# Fitting a minibinder to an acyl carrier protein

A shallow, oily patch bordered by charges poses an awkward problem: a binder must cover the hydrocarbon closely without burying the polar groups around it unpaired. The target here, an acyl carrier protein from Actinomycetes, offered such a patch along a helix and the loop beyond it, and its partner was a 76-residue minibinder. Nothing was tested at the bench; all structures and changes in binding were computed.

Target sequence: MITEHSAGIIAALEDIYAEIKHVRRELNPSDHIVRDLDIDSLAAVELVVALERRFGLDLLGDGRAAGAQTVGDLVALLREAGA

Starting binder: SAEEIERELKEFLGPESEDAHEIAVRAAHFVKEGIFTEKEVAEPLEKHIRSRIPGFSDEEVAKAMRIHSELIAALQ

Structure prediction before any mutation:
């Protein structure tokens, strides 16, 4: 079940994704960042930089970013970092 | 030190090139964290720099990539 807080984070992700990829789509927790969203190395960096600016966070500081493979993993990382 | 090299990269790319220097520095940290290899980042970063700083010569892009590689080594 997607909480109201997680839905807000997903909406921000959808906006940033659209800015980077120039297409709008719904992002579901099960979507794989690389395979399903077609995000390459630098697009992933762009996504993280935009999220860090949006939420005022450091997403790499706890060492967990390497394990995030899905949108759901990214939402969890953002919530744990204080989004 | 990594901090000095990061500052050098930012100054070379230009602090007003807000996106290019920020992306370059953060990409080095992605490599440090093991999210991507330096090889996986290199060509996309070159393309990004050329896109954001179209006045850079091939030599200037190559210098940026050398500084970026030094930053990665210093972060290890």
């Amino acid at each position: 079940m997607i909480t109201e807080h997680s839905a807000g984070i997903i909406a921000a992700l959808e906006d940033i994704y659209a800015e980077i990829k120039h297409v709008r789509r719904e992002l579901n927790p099960s979507d794989h960042i690389v395979r399903d969203l077609d995000i390459d190395s630098l697009a992933a960096v762009e996504l993280v930089v935009a999220l860090e600016r949006r939420f005022g966070l450091d997403l790499l500081g706890d060492g967990r970013a390497a394990g995030a493979q899905t949108v759901g993993d990214l939402v969890a990382l953002l919530r744990e970092a204080g989004a | 030190s990594a901090e000095e090299i990061e500052r050098e990269l930012k100054e070379f790319l230009g602090p007003e090139s807000e996106d290019a220097h920020e992306i370059a520095v953060r990409a080095a940290h992605f490599v440090k964290e093991g999210i991507f290899t330096e090889k996986e980042v290199a060509e996309p970063l070159e393309k990004h720099i050329r896109s954001r700083i179209p006045g850079f010569s091939d030599e200037e892009v190559a210098k940026a990539m050398r500084i970026h590689s030094e930053l990665i080594a210093a972060l290890q």

At the outset, the binder's second helix lay across the target's Val45, Val49 and Leu60, with binder Arg26 forming salt bridges to target Glu52 and Asp58. A binder loop reached target Ser41 and Ala66, and the third helix met target Leu42. Each design made two substitutions in the running best, initially the starting binder, so neither could be judged alone.

## Design 1

Binder Glu22, which grazed the target's Val49 and Arg53, became Gln. Phe30, seated against target Ala44, Val45, Val48 and Leu60, became Tyr. With these substitutions, the binder was predicted to hold the target far less firmly. No reliable arrangement of the complex emerged. Tyrosine may have pushed a hydroxyl into a hydrocarbon patch with nothing to pair it.

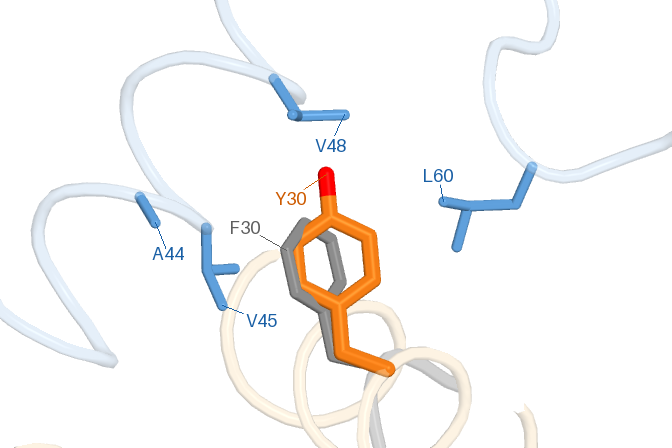
Phe30 to Tyr, overlaid on the earlier pose, with the old side chain gray, the new one orange, and target Ala44, Val45, Val48 and Leu60 blue. The close-ups each come from a single predicted structure, whose polar contacts are dashed; the description keeps to bonds found in a majority of the models.

## Design 2

The binder's Glu18, with no consistent target contact, became Gln, and Glu33, resting on target Leu60, became Met. Relative to the running best, this greatly weakened the predicted association. Gln18 brushed target Arg53, while Met33 kept Leu60 and added Gly63. These contacts did not explain the decline.

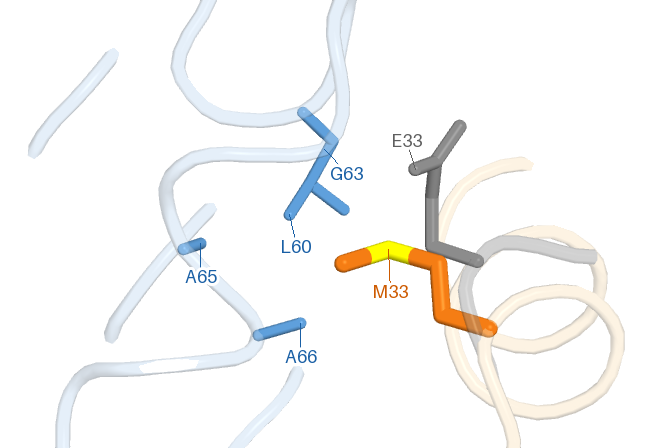
Glu33 to Met beside target Leu60, Gly63, Ala65 and Ala66.

## Design 3

Binder His29, just within reach of target Leu60, became Ile, and Leu45, against target Leu42, became Tyr. By the model's reckoning, this variant was a much weaker binder than the running best. It could not be placed with confidence. Isoleucine branches beside the backbone and tyrosine is bulky, so either might have disturbed its helix's fit.

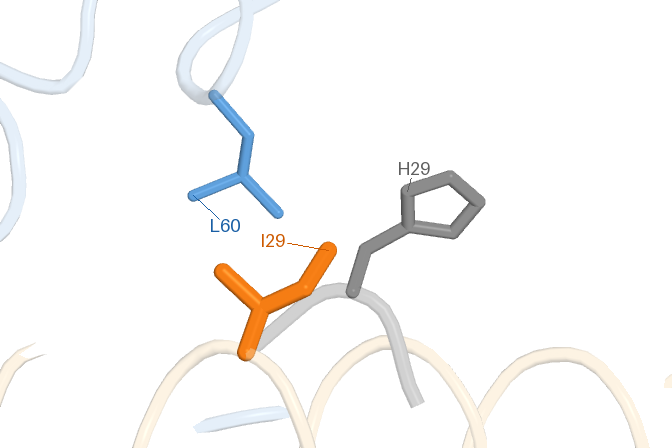
His29 to Ile near target Leu60.

## Design 4

The binder's Ile23, which spanned target Leu42, Val45, Glu46 and Val49, became Trp. Pro44, also touching target Leu42, became Tyr. With both rings added, the modelled binder held the target far less firmly. Its position became uncertain, plausibly because closely fitted surfaces had no room for such large side chains.

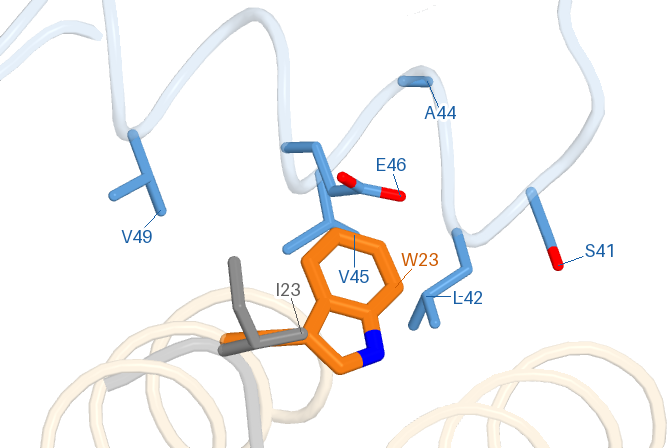
Ile23 to Trp, overlaid on the earlier pose, near target Leu42, Val45, Glu46 and Val49.

## Design 5

Binder Glu22, at the fringe of target Val49 and Arg53, became Tyr. In the binder's loop, Phe36, lying against target Ser41 and Ala44, became Asn. Relative to the running best, the pair sharply weakened the computed association. No dependable complex was found. Small, polar asparagine may have deprived the loop of a hydrophobic anchor, though the tyrosine could also have interfered.

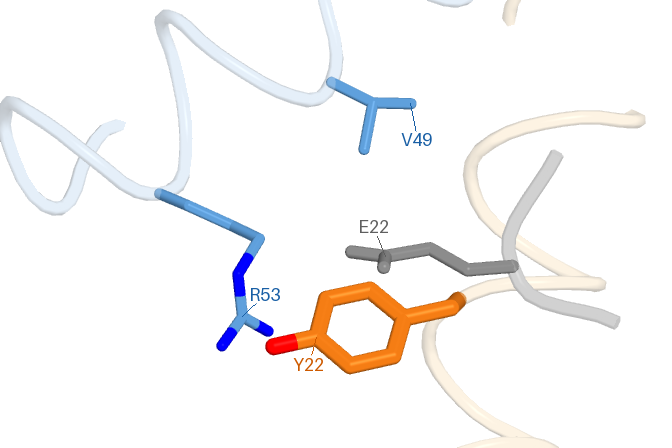
Glu22 to Tyr, overlaid on the earlier pose, beside target Val49 and Arg53.

## Design 6

The binder's Phe30, covering target Ala44, Val45, Val48 and Leu60, became Met, and His48, against target Leu42, became Tyr. By the model's reckoning, this was a stronger binder, and it became the running best.

Both new residues kept their predecessors' partners, although binder Ile23 lost touch with target Leu42. Flexible methionine may have followed the uneven patch better than a rigid ring, and tyrosine may have given Leu42 a broader, less polar face.

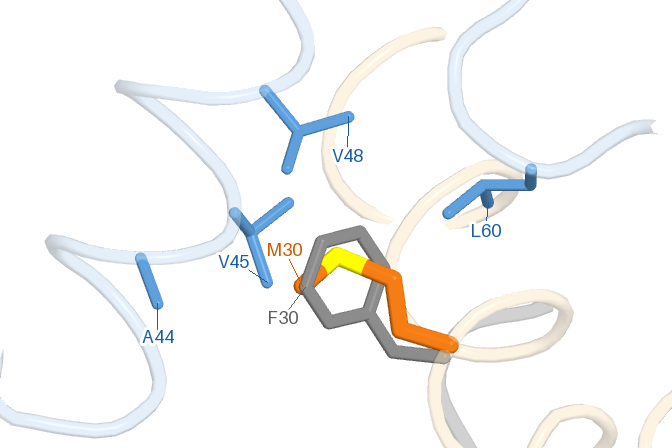
Phe30 to Met against target Ala44, Val45, Val48 and Leu60.

## Design 7

Binder Met30, newly seated in that patch, became Ile. Glu40, joined to target Ser41 by a backbone hydrogen bond, became His. With these substitutions, the binder was expected to hold the target much less firmly.

His40 preserved the bond, and binder Glu33 gained one to the backbone of target Gly63. Ile30, however, reached only target Val45 and Leu60, suggesting that it was too short to cover Ala44 and Val48.

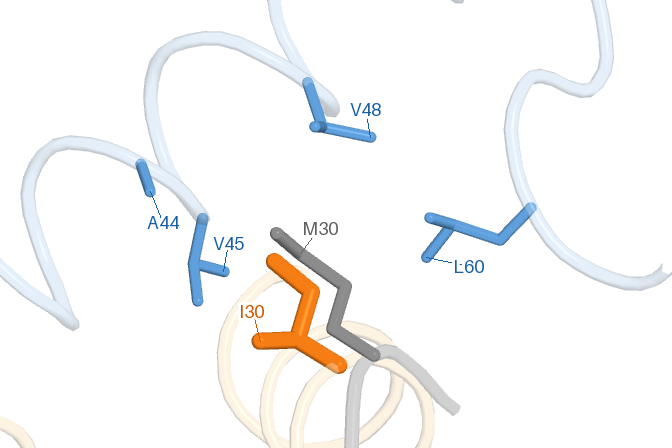
Met30 to Ile with target Ala44, Val45, Val48 and Leu60.

## Design 8

In the running best, binder Glu22 lay against target Val49 and formed a salt bridge with Arg53, while binder Glu33 skimmed target Leu60, Gly63 and Ala66. Glu22 became Ile and Glu33 became Leu. Relative to the running best, this strengthened the predicted association, and both substitutions were carried forward.

Ile22 kept Val49 without the salt bridge, and Leu33 settled against Leu60 and Gly63. Covering nonpolar surface probably repaid the loss of an ion pair, which is often worth little when exposed to water.

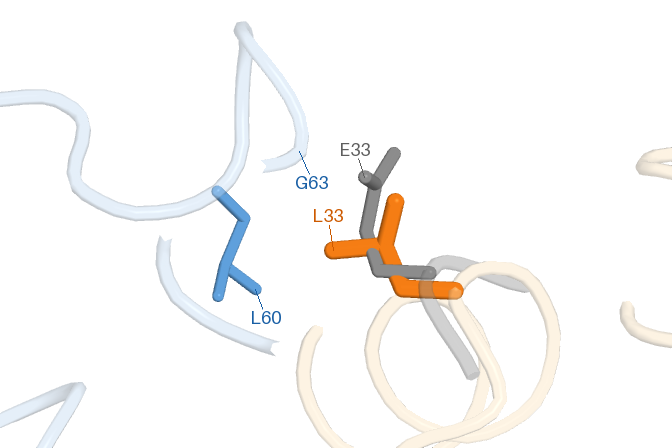
Glu33 to Leu beside target Leu60 and Gly63.

## Design 9

The binder's Ile23, against target Val45, Glu46 and Val49, became Val, and Leu33, against target Leu60 and Gly63, returned to Glu. By the model's reckoning, this variant was a weaker binder than the running best. Val23 only grazed target Leu42, Val45 and Val49, and Glu33 resumed its glancing contacts. Looser packing at either position could have accounted for the loss.

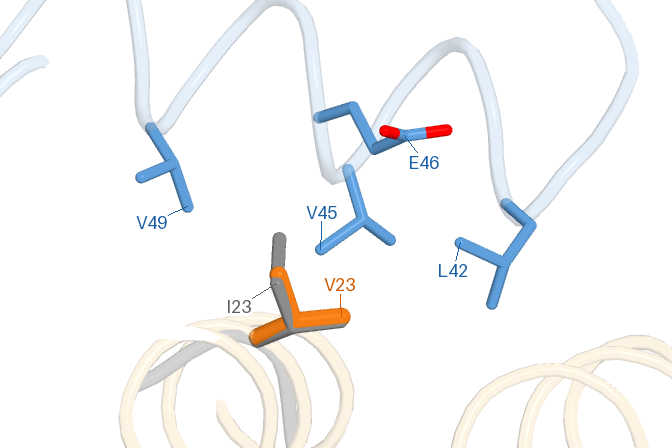
Ile23 to Val near target Leu42, Val45, Glu46 and Val49.

## Design 10

Binder His29, on the edge of target Leu60, became Phe, and Glu40, with its backbone hydrogen bond to target Ser41, became Leu. With this pair, the binder was predicted to hold the target far less firmly. The model found no convincing placement. Both substitutions put hydrocarbon at the margin of the interface, where polar residues may have been better suited.

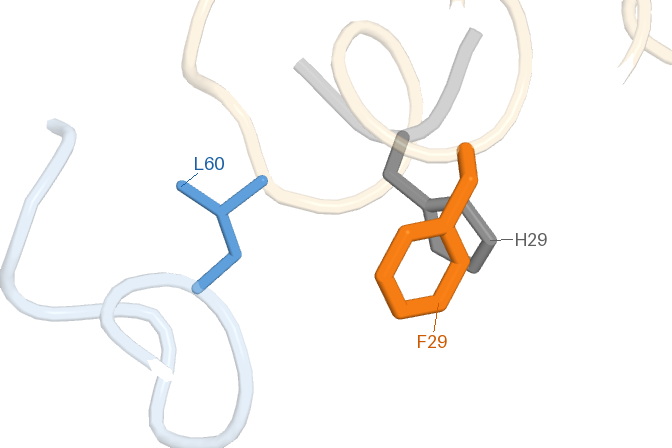
His29 to Phe, overlaid on the earlier pose, near target Leu60.

## Design 11

The binder's Ile23, bridging target Val45, Glu46 and Val49, became Thr, and Val41, in faint contact with target Ser41, became Leu. These substitutions did not appreciably alter the predicted association relative to the running best, which stayed in place.

Thr23 made only light contacts, as valine had. Leu41 pressed against target Ser41, while binder Glu40 lost its hydrogen bond there. Gains and losses may have cancelled, or position 23 may have tolerated a smaller residue, which would point to Glu33 as the problem in design 9.

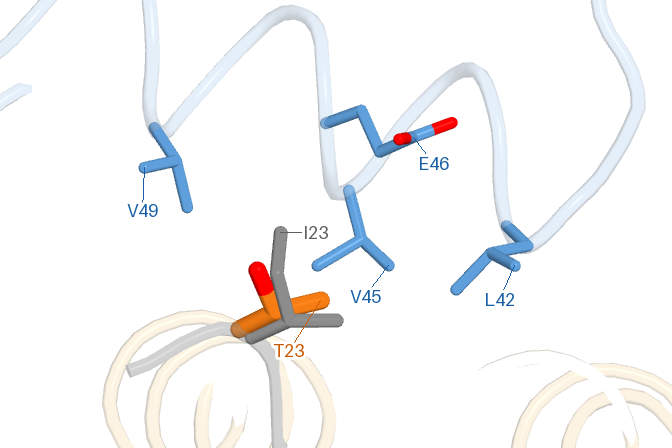
Ile23 to Thr near target Leu42, Val45, Glu46 and Val49.

## Design 12

Binder Ile22, against target Val49, and Met30, over target Ala44, Val45, Val48 and Leu60, both became Arg. By the model's reckoning, this was a far weaker binder than the running best. It lacked a credible bound position. Arg30 would have buried a charge among hydrocarbons, and Arg22 might have been repelled by target Arg53.

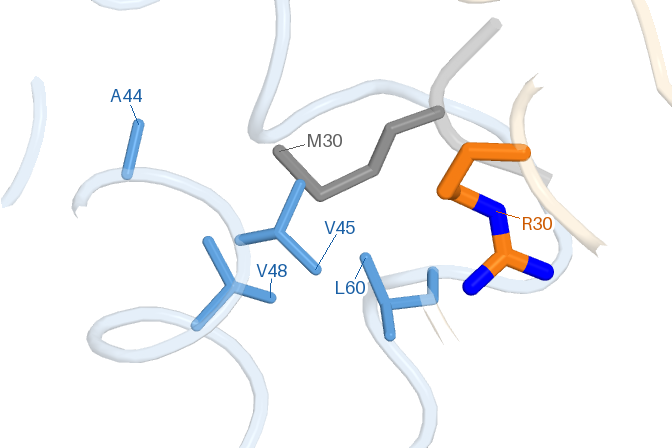
Met30 to Arg with target Ala44, Val45, Val48 and Leu60.

## Design 13

The binder's His29, skimming target Leu60, became Phe, and Met30, in the nonpolar patch beside it, became Ile. With these neighbours changed, the modelled binder held the target much less firmly, and its placement was unreliable. Ile30 had already fallen short in design 7. Every design replacing His29 had also lost a clear pose, hinting at a role that its slight contact did not reveal.

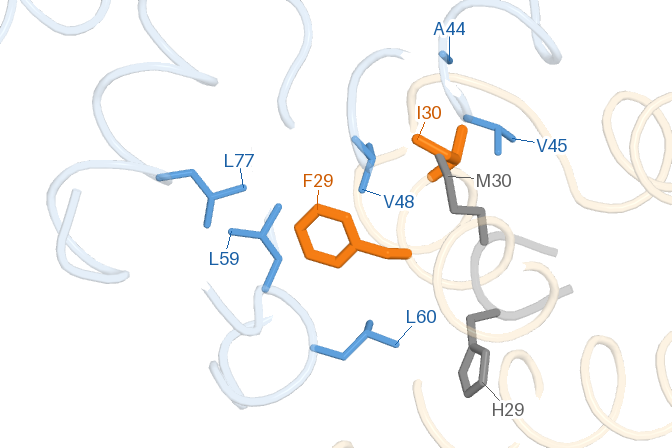
Met30 to Ile and His29 to Phe near target Ala44, Val45, Val48 and Leu60.

## Design 14

Binder Ile22, on target Val49, became Phe, and Leu33, on target Leu60 and Gly63, became Tyr. Relative to the running best, the rings greatly weakened the computed association.

Both kept the old partners. Phe22 also reached target Arg53, and Tyr33 touched target Gly61 and hydrogen-bonded to its backbone. The added contacts left the result unexplained, a reminder that touching more surface need not mean fitting it better.

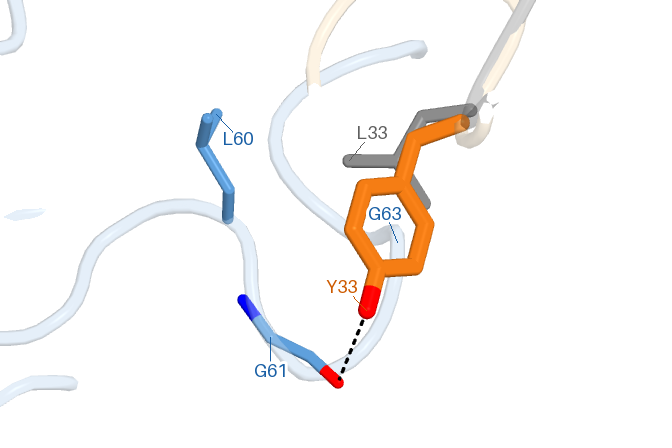
Leu33 to Tyr beside target Leu60, Gly61 and Gly63.

## Design 15

The binder's Ile35, against target Ala65 and Ala66, became Glu, and Tyr48, over target Leu42, became Lys. By the model's reckoning, this variant was a much weaker binder than the running best.

Glu35 kept Ala66 and hydrogen-bonded to its backbone but left Ala65. Lys48 kept Leu42 and formed a salt bridge with target Glu46. Elsewhere, binder Asp19 lost its salt bridge to target Arg53, Ile23 lost target Val45, and Met30 lost target Ala44. The new polar bonds apparently came at the expense of central packing.

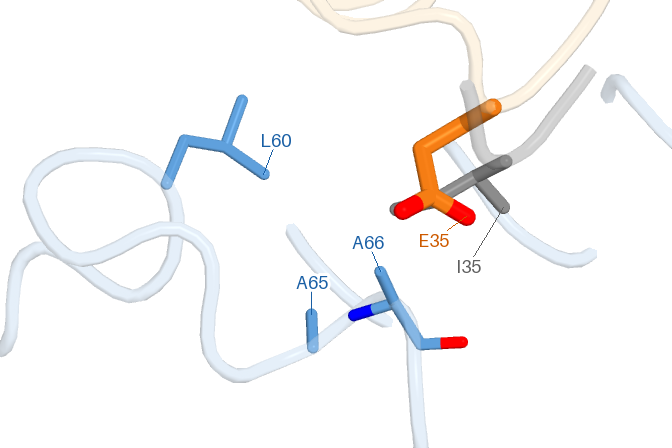
Ile35 to Glu beside target Leu60, Ala65 and Ala66.

## Design 16

Binder Phe36, resting on target Asp40, Ser41 and Ala44, became Pro, and Leu45, now only brushing target Leu42, became Tyr. With these substitutions, the binder was expected to hold the target far less firmly. No trustworthy complex resulted. Proline may have distorted the loop, and Tyr45 had accompanied a similar collapse in design 3.

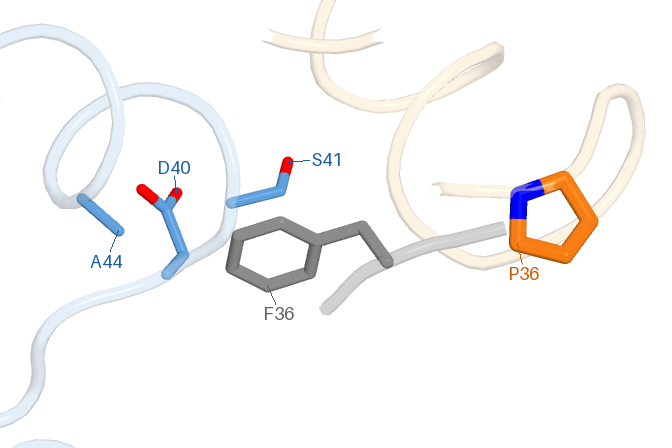
Phe36 to Pro, overlaid on the earlier pose, near target Asp40, Ser41 and Ala44.

## Design 17

Binder Phe36, against target Asp40, Ser41 and Ala44, became Leu, and Leu45, at the edge of target Leu42, became Ile. Relative to the running best, this strengthened the predicted association, and the variant took its place.

Leu36 touched only Ser41, and Ile45 still grazed Leu42, so the contacts did not explain the gain. Compact hydrophobic side chains may have let the loop and third helix settle more comfortably.

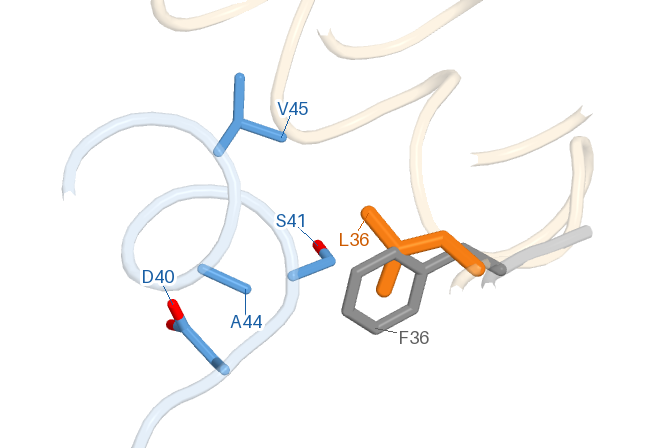
Phe36 to Leu with target Asp40, Ser41, Ala44 and Val45.

## Design 18

The binder's Ala27, against target Val45, became Gln, and Tyr48, against target Leu42, became Leu. By the model's reckoning, this was a far weaker binder than the running best.

Gln27 still met Val45, but Leu48 scarcely reached Leu42. Binder Ile23 lost target Glu46 and Val49, and Leu33 lost target Gly63. The longer glutamine may have wedged the helices apart while leucine gave poorer cover than the ring.

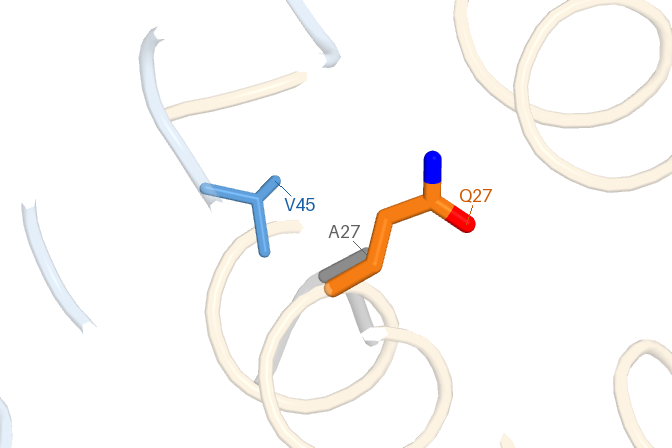
Ala27 to Gln against target Val45.

## Design 19

Binder Arg26, which lay along target Val49 and Leu60 and formed salt bridges with Glu52 and Asp58, became Gln. Leu36, on target Ser41, returned to Phe. With this pair, the binder was predicted to hold the target much less firmly.

Gln26 kept the nonpolar contacts but offered only a hydrogen bond to Glu52. Phe36 regained target Asp40 and Ala44, while binder Ala27 lost target Val45. Since earlier running bests had carried Phe36, the missing salt bridges were the likelier main cause.

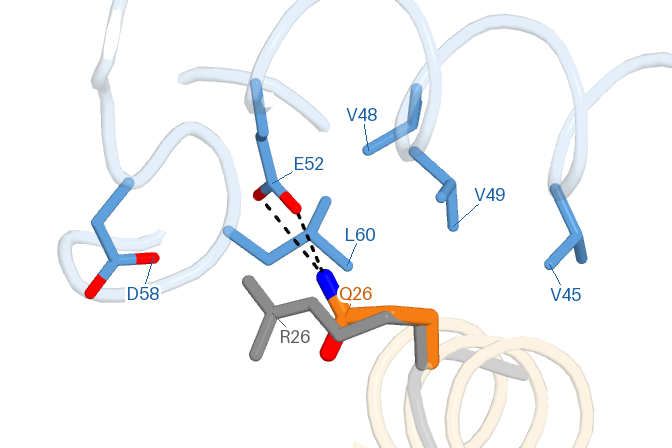
Arg26 to Gln near target Val49, Glu52, Asp58 and Leu60.

## What this target wants from a binder

Design 17 was the best overall, predicted to bind far better than the starting binder through a confidently modelled interface. It carried Glu22 to Ile, Phe30 to Met, Glu33 to Leu, Phe36 to Leu, Leu45 to Ile and His48 to Tyr.

Final binder: SAEEIERELKEFLGPESEDAHIIAVRAAHMVKLGILTEKEVAEPIEKYIRSRIPGFSDEEVAKAMRIHSELIAALQ

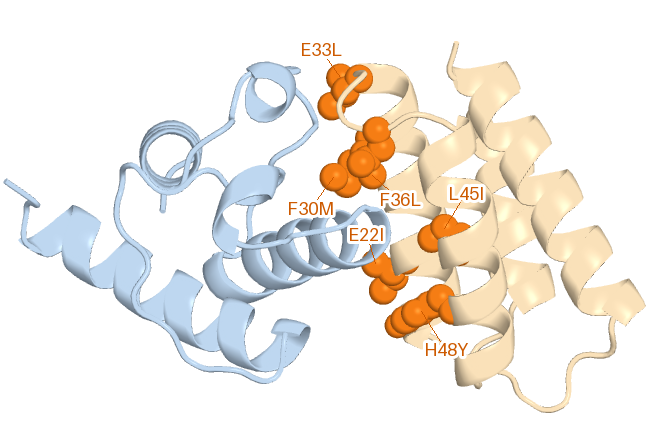
The whole final complex, with the target pale blue, the binder pale orange and the side chains that differ from the start as orange spheres.

At the centre, the predictions favored flexible, nonpolar Met30 on the binder to cover target Ala44, Val45, Val48 and Leu60, with small Ala27 against target Val45. Around these they favored aliphatic binder residues: Ile22 and Ile23 over target Val49, Leu33 against Leu60 and Gly63, Ile35 against Ala65 and Ala66, and Leu36 beside Ser41. The binder's Tyr48 suited target Leu42, with Ile45 nearby.

The favored polar contacts lay around this core. Binder Arg26 paired with target Glu52 and Asp58, binder Asp19 paired with target Arg53, and binder Glu40 kept a backbone hydrogen bond to target Ser41.

The predictions argued against new aromatic bulk at binder positions 22, 23, 33, 44 and 45, polar or short branched side chains at 30, polar residues at 35 and 36, proline at 36, and replacing Arg26 or His29. Because substitutions came in pairs, each preference remained an inference, but overall the model favored close hydrophobic fit over simply adding contacts.